# Mutations in a minibinder against a MarR-type helix-turn-helix protein

The binder covered a largely helical surface of an HTH MarR-type domain-containing protein from an unclassified Novosphingobium, where leucines, alanines, valines and a phenylalanine lay among charged and polar side chains. All structures and binding effects described here were model predictions, not experimental findings.

Target sequence: MVREQLLALARALSELANVTTDESDESHPRHKPTKADLLQEARHQFKAQLLREAHFEGLPFHETGWEILLELYIAEAEGRKLNVTAIGLDGHIPNATLVRWIALLEHRQLVFRQPDTIDRRRTWIGLTSLGSEKLDLCLRECVR

Starting binder sequence: SMKERYERLLPLVEGQFNFYMENEDVILEQVRRAKDPGYALRVWQQVKREFRELRALLRELIAQ

Modelled complex:
Amino acid sequence: MVREQLLALARALSELANVTTDESDESHPRHKPTKADLLQEARHQFKAQLLREAHFEGLPFHETGWEILLELYIAEAEGRKLNVTAIGLDGHIPNATLVRWIALLEHRQLVFRQPDTIDRRRTWIGLTSLGSEKLDLCLRECVR
Amino acid sequence: SMKERYERLLPLVEGQFNFYMENEDVILEQVRRAKDPGYALRVWQQVKREFRELRALLRELIAQ
């Protein structure tokens, strides 16, 4: 019920953006943002929150879980592997919090852990097929 | 808990809906300039309806 209403609002916001955006003309990166530009960005960011709530139901996504999923998604696209200590690029996430979040994401079958065969003290983290698919769907809906 | 989820979502939805309504003049100008202003207006009315329905649903679920 809530999931369906979140998706319905997200679709309506996407369609509003579609029918009110000046399509296909060159972007105007040099001109100052107008009030309309700021409103469109706010709509885009809010739509992204709705889609995260809909697709990743029950996870407390205010920043940490989403950041981990995004880092894994980007690393996969770039052909890089991430270990537990490398997540959170600037090291802003306390280790205990990070471990708890990875365990939660693994329980939800969104990520997997794999011990490094060369250095047993390292554990690689990656997106499962389910995790990659959900992120791909969510991000595709965000750009619409 | 699910109630805690809804209690977190409701302020987000209400805050965003209030932001849209405070800026409705900008939205209506965008609608007026659209390729199909009649359709764009119906889309804007749909957005408002979806906001109200989600807000009402969350309020009901929290009150349980």

The 64-residue binder used two helices. Helix 1 ran mainly along the target stretch from Lys35 to Glu57, and helix 2 along the stretch from Met1 to Val19. Each trial mutated the parent, meaning the best binder up to that point.

## Trial 1

Gln46Glu/Glu53Gln was expected to leave affinity for the target intact. Both positions lay at the edge of the interface on helix 2, with residue 46 grazing target Ala12 and residue 53 grazing target Gln5, before and after. Such marginal contacts probably made the exchange of amide and acid unimportant. The starting design remained the parent.

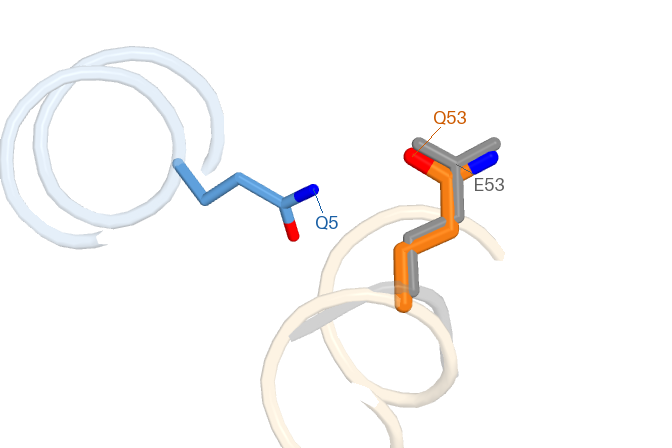
Glu53Gln near target Gln5, with the old side chain gray, the new one orange and target residues blue, as in all close-ups. The close-ups each come from a single predicted structure, whose polar contacts are dashed; only those that persist from model to model count as bonds in the text.

## Trial 2

Leu9Arg/Leu54Lys/Leu57Phe was likely a major setback. In the parent, Leu9 on helix 1 rested against target Glu53. On helix 2, Leu54 brushed target Gln5, Leu6 and Leu9, while Leu57 lay against target Met1, Val2 and Gln5. The variant could not be placed reliably on the target and was discarded. Two new charges in place of leucines may have disturbed the packing, although no single mutation could be blamed.

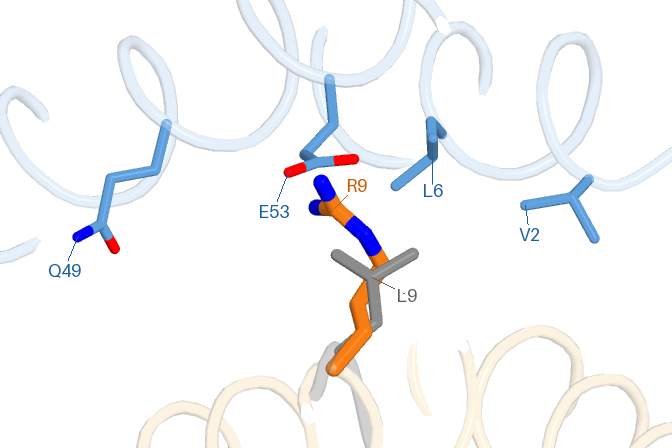
Leu9Arg, laid onto the parent's pose, with target Val2, Leu6, Gln49 and Glu53.

## Trial 3

With Asn23Asp/Lys35Glu, predicted affinity was neither raised nor lowered. Asn23 on helix 1 had hydrogen-bonded to target Lys35 and touched target Leu39, whereas the aspartate formed a salt bridge with target Arg43. Binder residue 35, in the loop, made no lasting contact in either form. One polar interaction apparently substituted for another, and packing gains and losses elsewhere may also have balanced. The parent was kept.

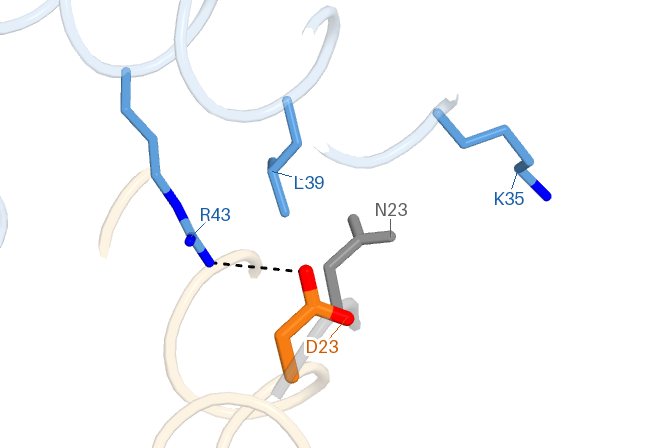
Asn23Asp with target Lys35, Leu39 and Arg43.

## Trial 4

Trp44Tyr/Glu53Asn appeared inconsequential for modelled binding and was not adopted. On helix 2, tyrosine covered target Leu16 as tryptophan had, suggesting that the smaller aromatic ring sufficed. Asn53, like the glutamate before it, only skimmed target Gln5.

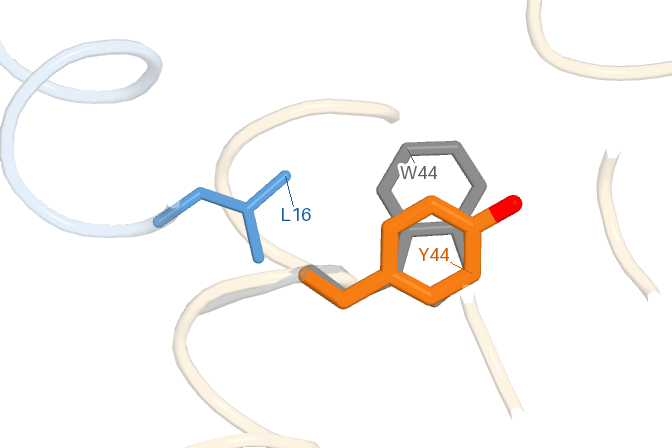
Trp44Tyr against target Leu16.

## Trial 5

The binder bearing Leu12Ala/Asn23Ser/Leu57Val was predicted to engage the target about as tightly as the parent, which was retained. On helix 1, Ala12 lightly touched target Phe46, as leucine had, and also Gln49. Ser23 kept the contact with target Leu39 but lost the hydrogen bond to Lys35. Val57 on helix 2 held target Gln5 but no longer reached Met1 or Val2, while binder Leu54 moved closer to target Gln5. The lost contacts thus seemed dispensable.

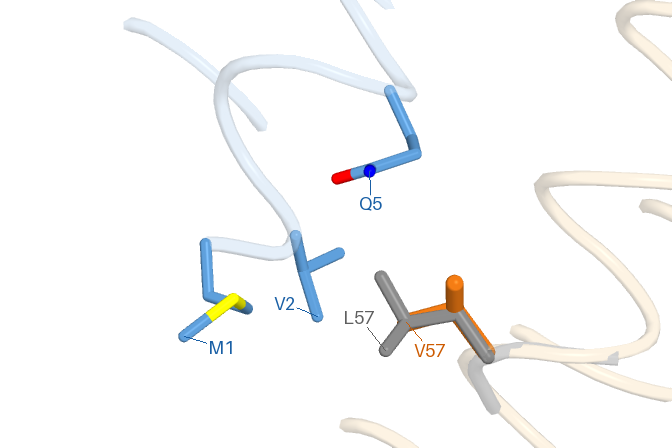
Leu57Val with target Met1, Val2 and Gln5.

## Trial 6

Gln16Met/Tyr20Leu/Val26Ile yielded a binder expected to grip the target far less firmly, and it was rejected. These helix 1 positions had met target Phe46 (from Gln16), Leu13 and Arg43 (from Tyr20), and Ala36 and Leu39 (from Val26). No dependable pose was obtained, so the contacts could not explain the result.

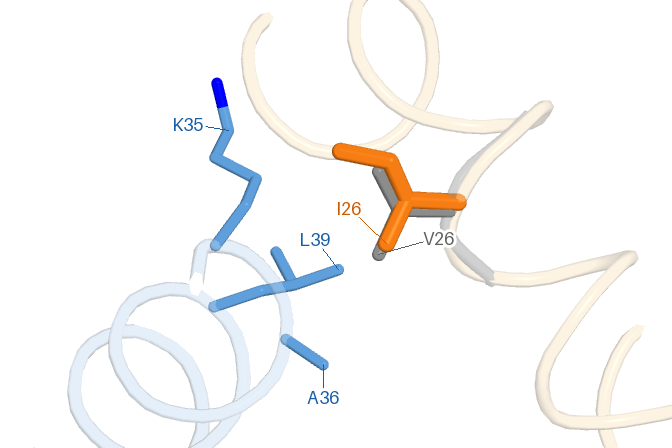
Val26Ile, laid onto the parent's pose, with target Lys35, Ala36 and Leu39.

## Trial 7

Leu12His/Asn23Phe/Phe51Ile was expected to lower affinity and was dropped. His12 on helix 1 only grazed target Phe46 and Gln49. Phe23 gave up the asparagine's contacts with target Lys35 and Leu39 and found no replacement. On helix 2, Ile51 still touched target Leu9 but, unlike phenylalanine, not Phe46. These losses plausibly outweighed new packing of binder Tyr20 against target Leu39 and Phe46.

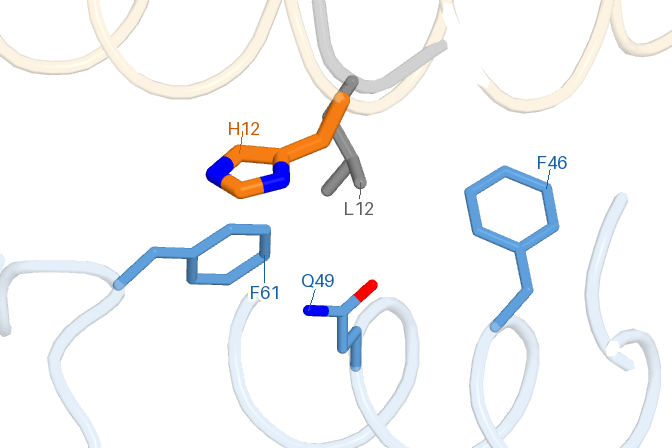
Leu12His with target Phe46, Gln49 and Phe61.

## Trial 8

Tyr20Ile/Leu58Ala was likely a setback, and the parent stood. Ile20 on helix 1 stayed against target Arg43 but lost Leu13, and Ala58 near the end of helix 2 no longer reached target Val2. The cost could have come from uncovering that valine or from offering the arginine a wholly nonpolar neighbor.

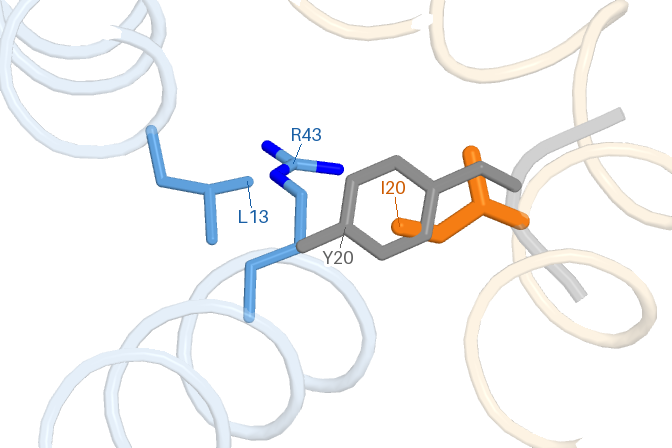
Tyr20Ile with target Leu13 and Arg43.

## Trial 9

With Gln16Arg/Leu58Gln, predicted affinity fell sharply, and the variant was set aside. Gln16 on helix 1 had lain against target Phe46, and Leu58 on helix 2 against target Val2. The variant had no well-defined pose. A charge and an amide may have suited these hydrophobic partners poorly, and Arg16 might also have been repelled by target Arg43.

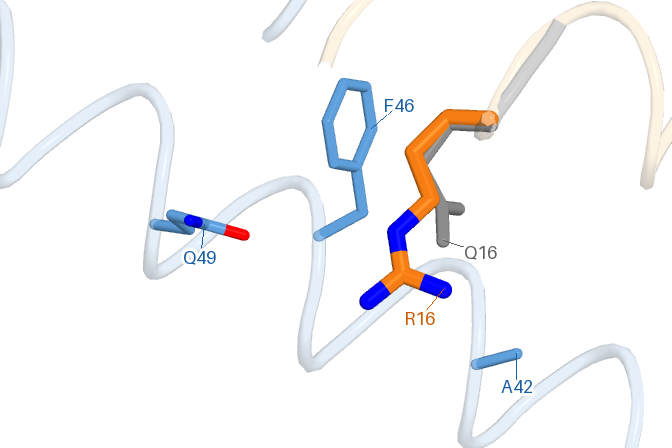
Gln16Arg with target Ala42, Phe46 and Gln49.

## Trial 10

Gln30Leu/Glu50Phe/Leu58Gln appeared highly detrimental to modelled binding and was not retained. Gln30 on helix 1 had touched target Thr20. On helix 2, Glu50 had lain against target Ala8 and Leu9, and Leu58 against Val2. With the variant's placement uncertain, crowding by the new ring and a polar residue beside target Val2 remained only possible explanations.

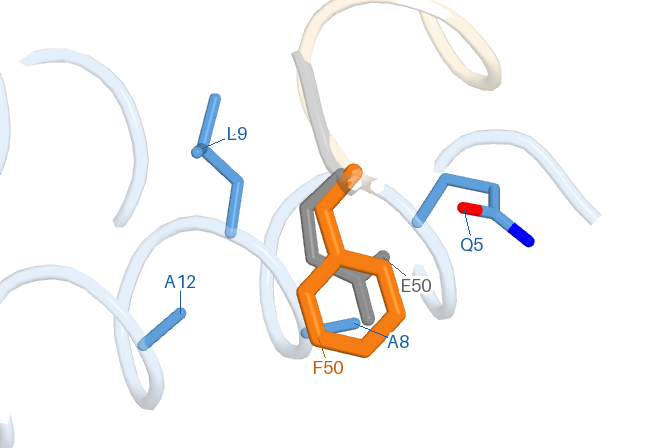
Glu50Phe, laid onto the parent's pose, with target Gln5, Ala8, Leu9 and Ala12.

## Trial 11

The binder bearing Glu50Asp/Glu53Arg was computed to engage the target about as tightly as the parent, which stayed in place. On helix 2, the shorter Asp50 kept target Leu9 but lost Ala8, and binder Leu54 gained packing against target Gln5. Arg53 remained at the fringe of that glutamine, so even reversing the charge seemed to matter little.

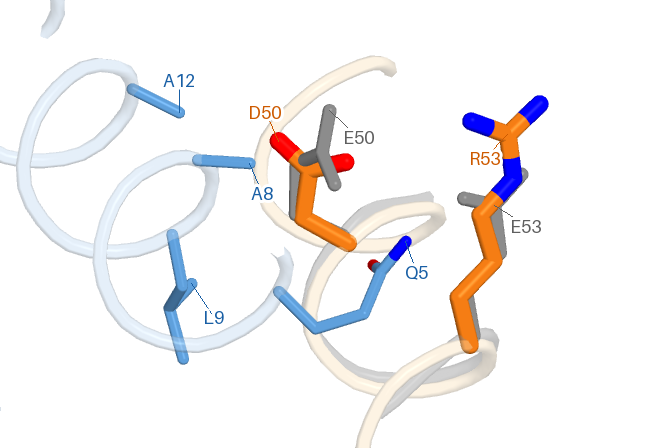
Glu50Asp/Glu53Arg with target Gln5, Ala8, Leu9 and Ala12.

## Trial 12

Leu12Met/Gln16Met/Phe19Leu yielded a binder predicted to grip the target more firmly, and it became the new parent. All three mutations lay on helix 1. Where Leu12 had merely brushed target Phe46, Met12 packed against both Phe46 and Gln49. Met16 extended the glutamine's contact with target Phe46 to include Ala42 and Arg43. Leu19 kept target Leu39 but gave up Ala42, and the backbone of binder Leu54 gained a hydrogen bond to target Gln5.

Flexible, nonpolar methionines probably fitted well around the target's aromatic ring, although no mutation was isolated. Gln16Met had also appeared in trial 6, so its effect either depended on context or had been masked there.

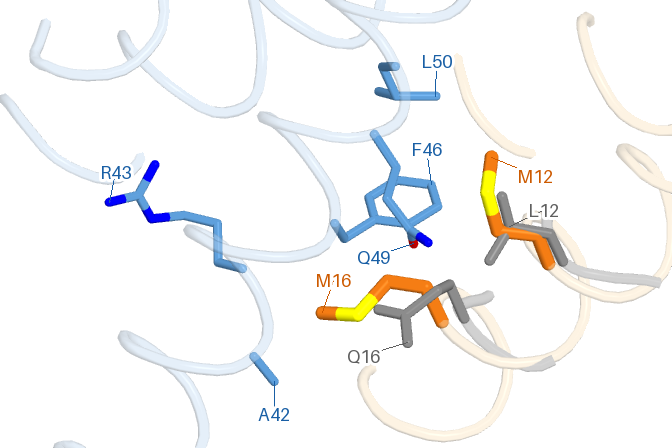
Leu12Met/Gln16Met with target Ala42, Arg43, Phe46, Gln49 and Leu50.

## Trial 13

Val13Leu/Gln30Val/Trp44Phe was expected to lower affinity greatly and was discarded. On helix 1, Val13 had grazed target Phe46 and Gln30 had touched target Thr20, while Trp44 on helix 2 had covered target Leu16. No reliable complex emerged to reveal the cause. The earlier tolerance of Tyr44 pointed tentatively toward the other mutations.

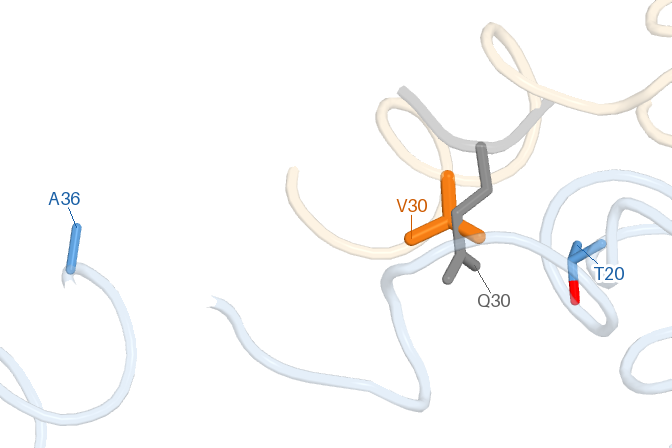
Gln30Val with target Thr20 and Ala36.

## Trial 14

Arg5His/Val47Trp was likely a severe setback and was rejected. On helix 1, Arg5 had formed a salt bridge and a backbone hydrogen bond with target Glu53, whereas histidine made only a hydrogen bond. On helix 2, Val47 had nestled among target Ala12, Leu13 and Leu16, and tryptophan shifted toward target Leu9, leaving Leu16. Binder Phe51 lost target Leu9 and Phe46, and binder Glu50 lost target Ala8, suggesting that the bulky ring displaced its neighbors. New peripheral contacts with target Arg43, Gly58 and Pro60 apparently did not compensate.

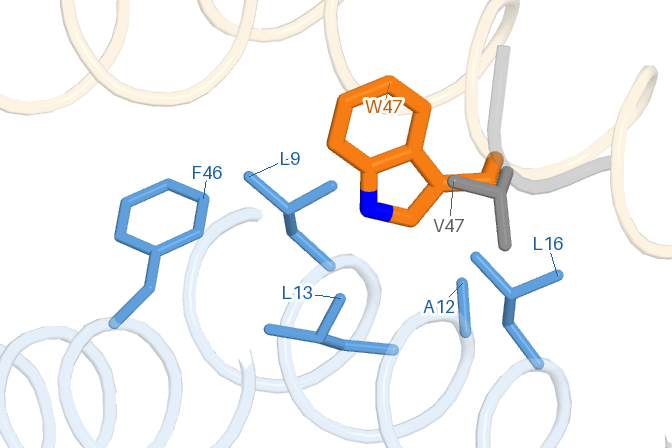
Val47Trp with target Leu9, Ala12, Leu13, Leu16 and Phe46.

## Trial 15

With Leu9Phe/Leu58Ile, predicted affinity was lowered, and the parent was kept. Leu9 on helix 1 had touched target Glu53 and Phe61, while phenylalanine kept Phe61 and traded Glu53 for Leu6. Ile58 on helix 2 lost target Val2, suggesting that shape mattered alongside hydrophobicity. Binder Met16 also left target Arg43, and the hydrogen bond to target Gln5 passed from the binder's Leu54 backbone to its Glu50.

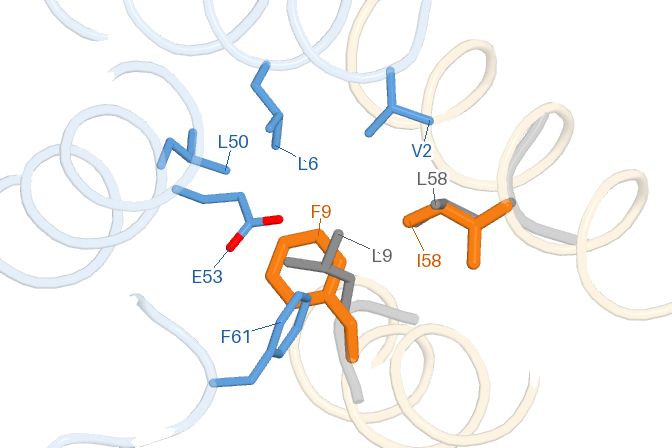
Leu9Phe/Leu58Ile with target Val2, Leu6, Leu50, Glu53 and Phe61.

## Trial 16

Tyr20Asn/Leu57Glu appeared beneficial to modelled binding and was carried forward. Asn20 on helix 1 relinquished target Leu13 but added a hydrogen bond to the existing packing against Arg43. Glu57 on helix 2 retained only target Gln5, as valine had in trial 5. Binder Gln30 gained target Ala36, and binder Leu54 lost its backbone hydrogen bond.

Isoleucine at position 20 had also lost target Leu13 but could not bond to the arginine through its side chain. The new hydrogen bond was therefore a plausible source of the gain, though a contribution from binder Glu57 could not be excluded.

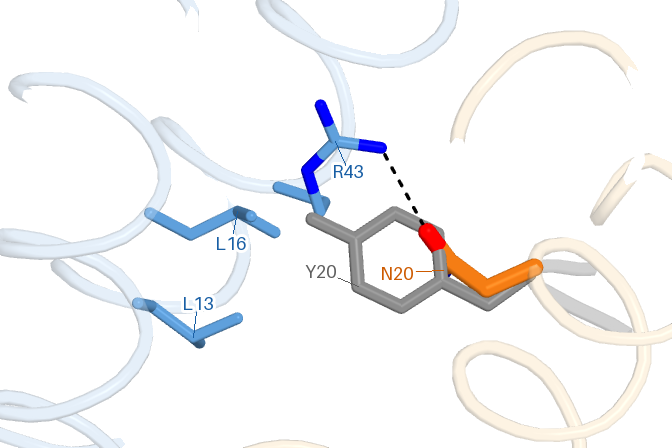
Tyr20Asn with target Leu13, Leu16 and Arg43.

## Final design

The best design carried Leu12Met/Gln16Met/Phe19Leu/Tyr20Asn/Leu57Glu. It was predicted to bind far better than the starting design, with a confidently modelled interface.

Final binder sequence: SMKERYERLLPMVEGMFNLNMENEDVILEQVRRAKDPGYALRVWQQVKREFRELRAELRELIAQ

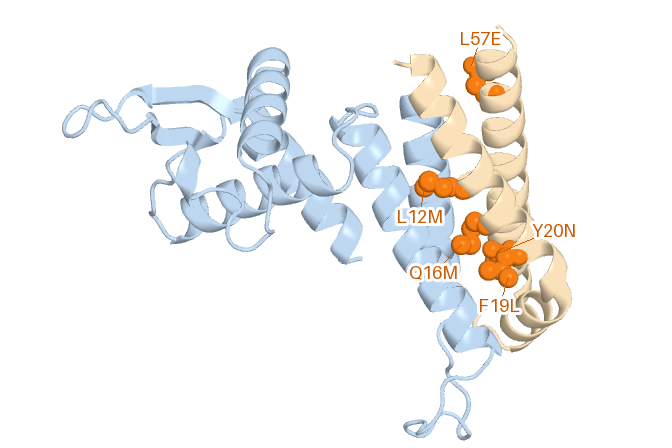
The final complex, with the target pale blue, the binder pale orange and side chains differing from the start as orange spheres.

## What the predictions favored

On helix 1, the predictions favored methionines at binder positions 12 and 16 around target Phe46, leucine at 19 against target Leu39, and a small hydrogen-bonding residue at 20 beside target Arg43. The best design also kept Arg5 paired with target Glu53, leucine at 9, a small polar residue at 23 and glutamine at 30.

On helix 2, they favored a compact hydrophobic residue at 47, tryptophan or tyrosine at 44 over target Leu16, phenylalanine at 51 between target Leu9 and Phe46, and leucine at 58 against target Val2. Binder Tyr39, Ala40 and Val43 covered the region around target Glu15 and Val19 but were never varied. Binder positions 35, 46 and 53 tolerated charge changes, and 57 accepted valine or glutamate.

The changes to avoid, judging from the predictions, were large aromatics at binder positions 9, 23, 47 and 50, positive charges at 9, 16 and 54, and replacement of Arg5, Gln30 or Leu58. Because every trial combined mutations, each of these preferences remained an inference.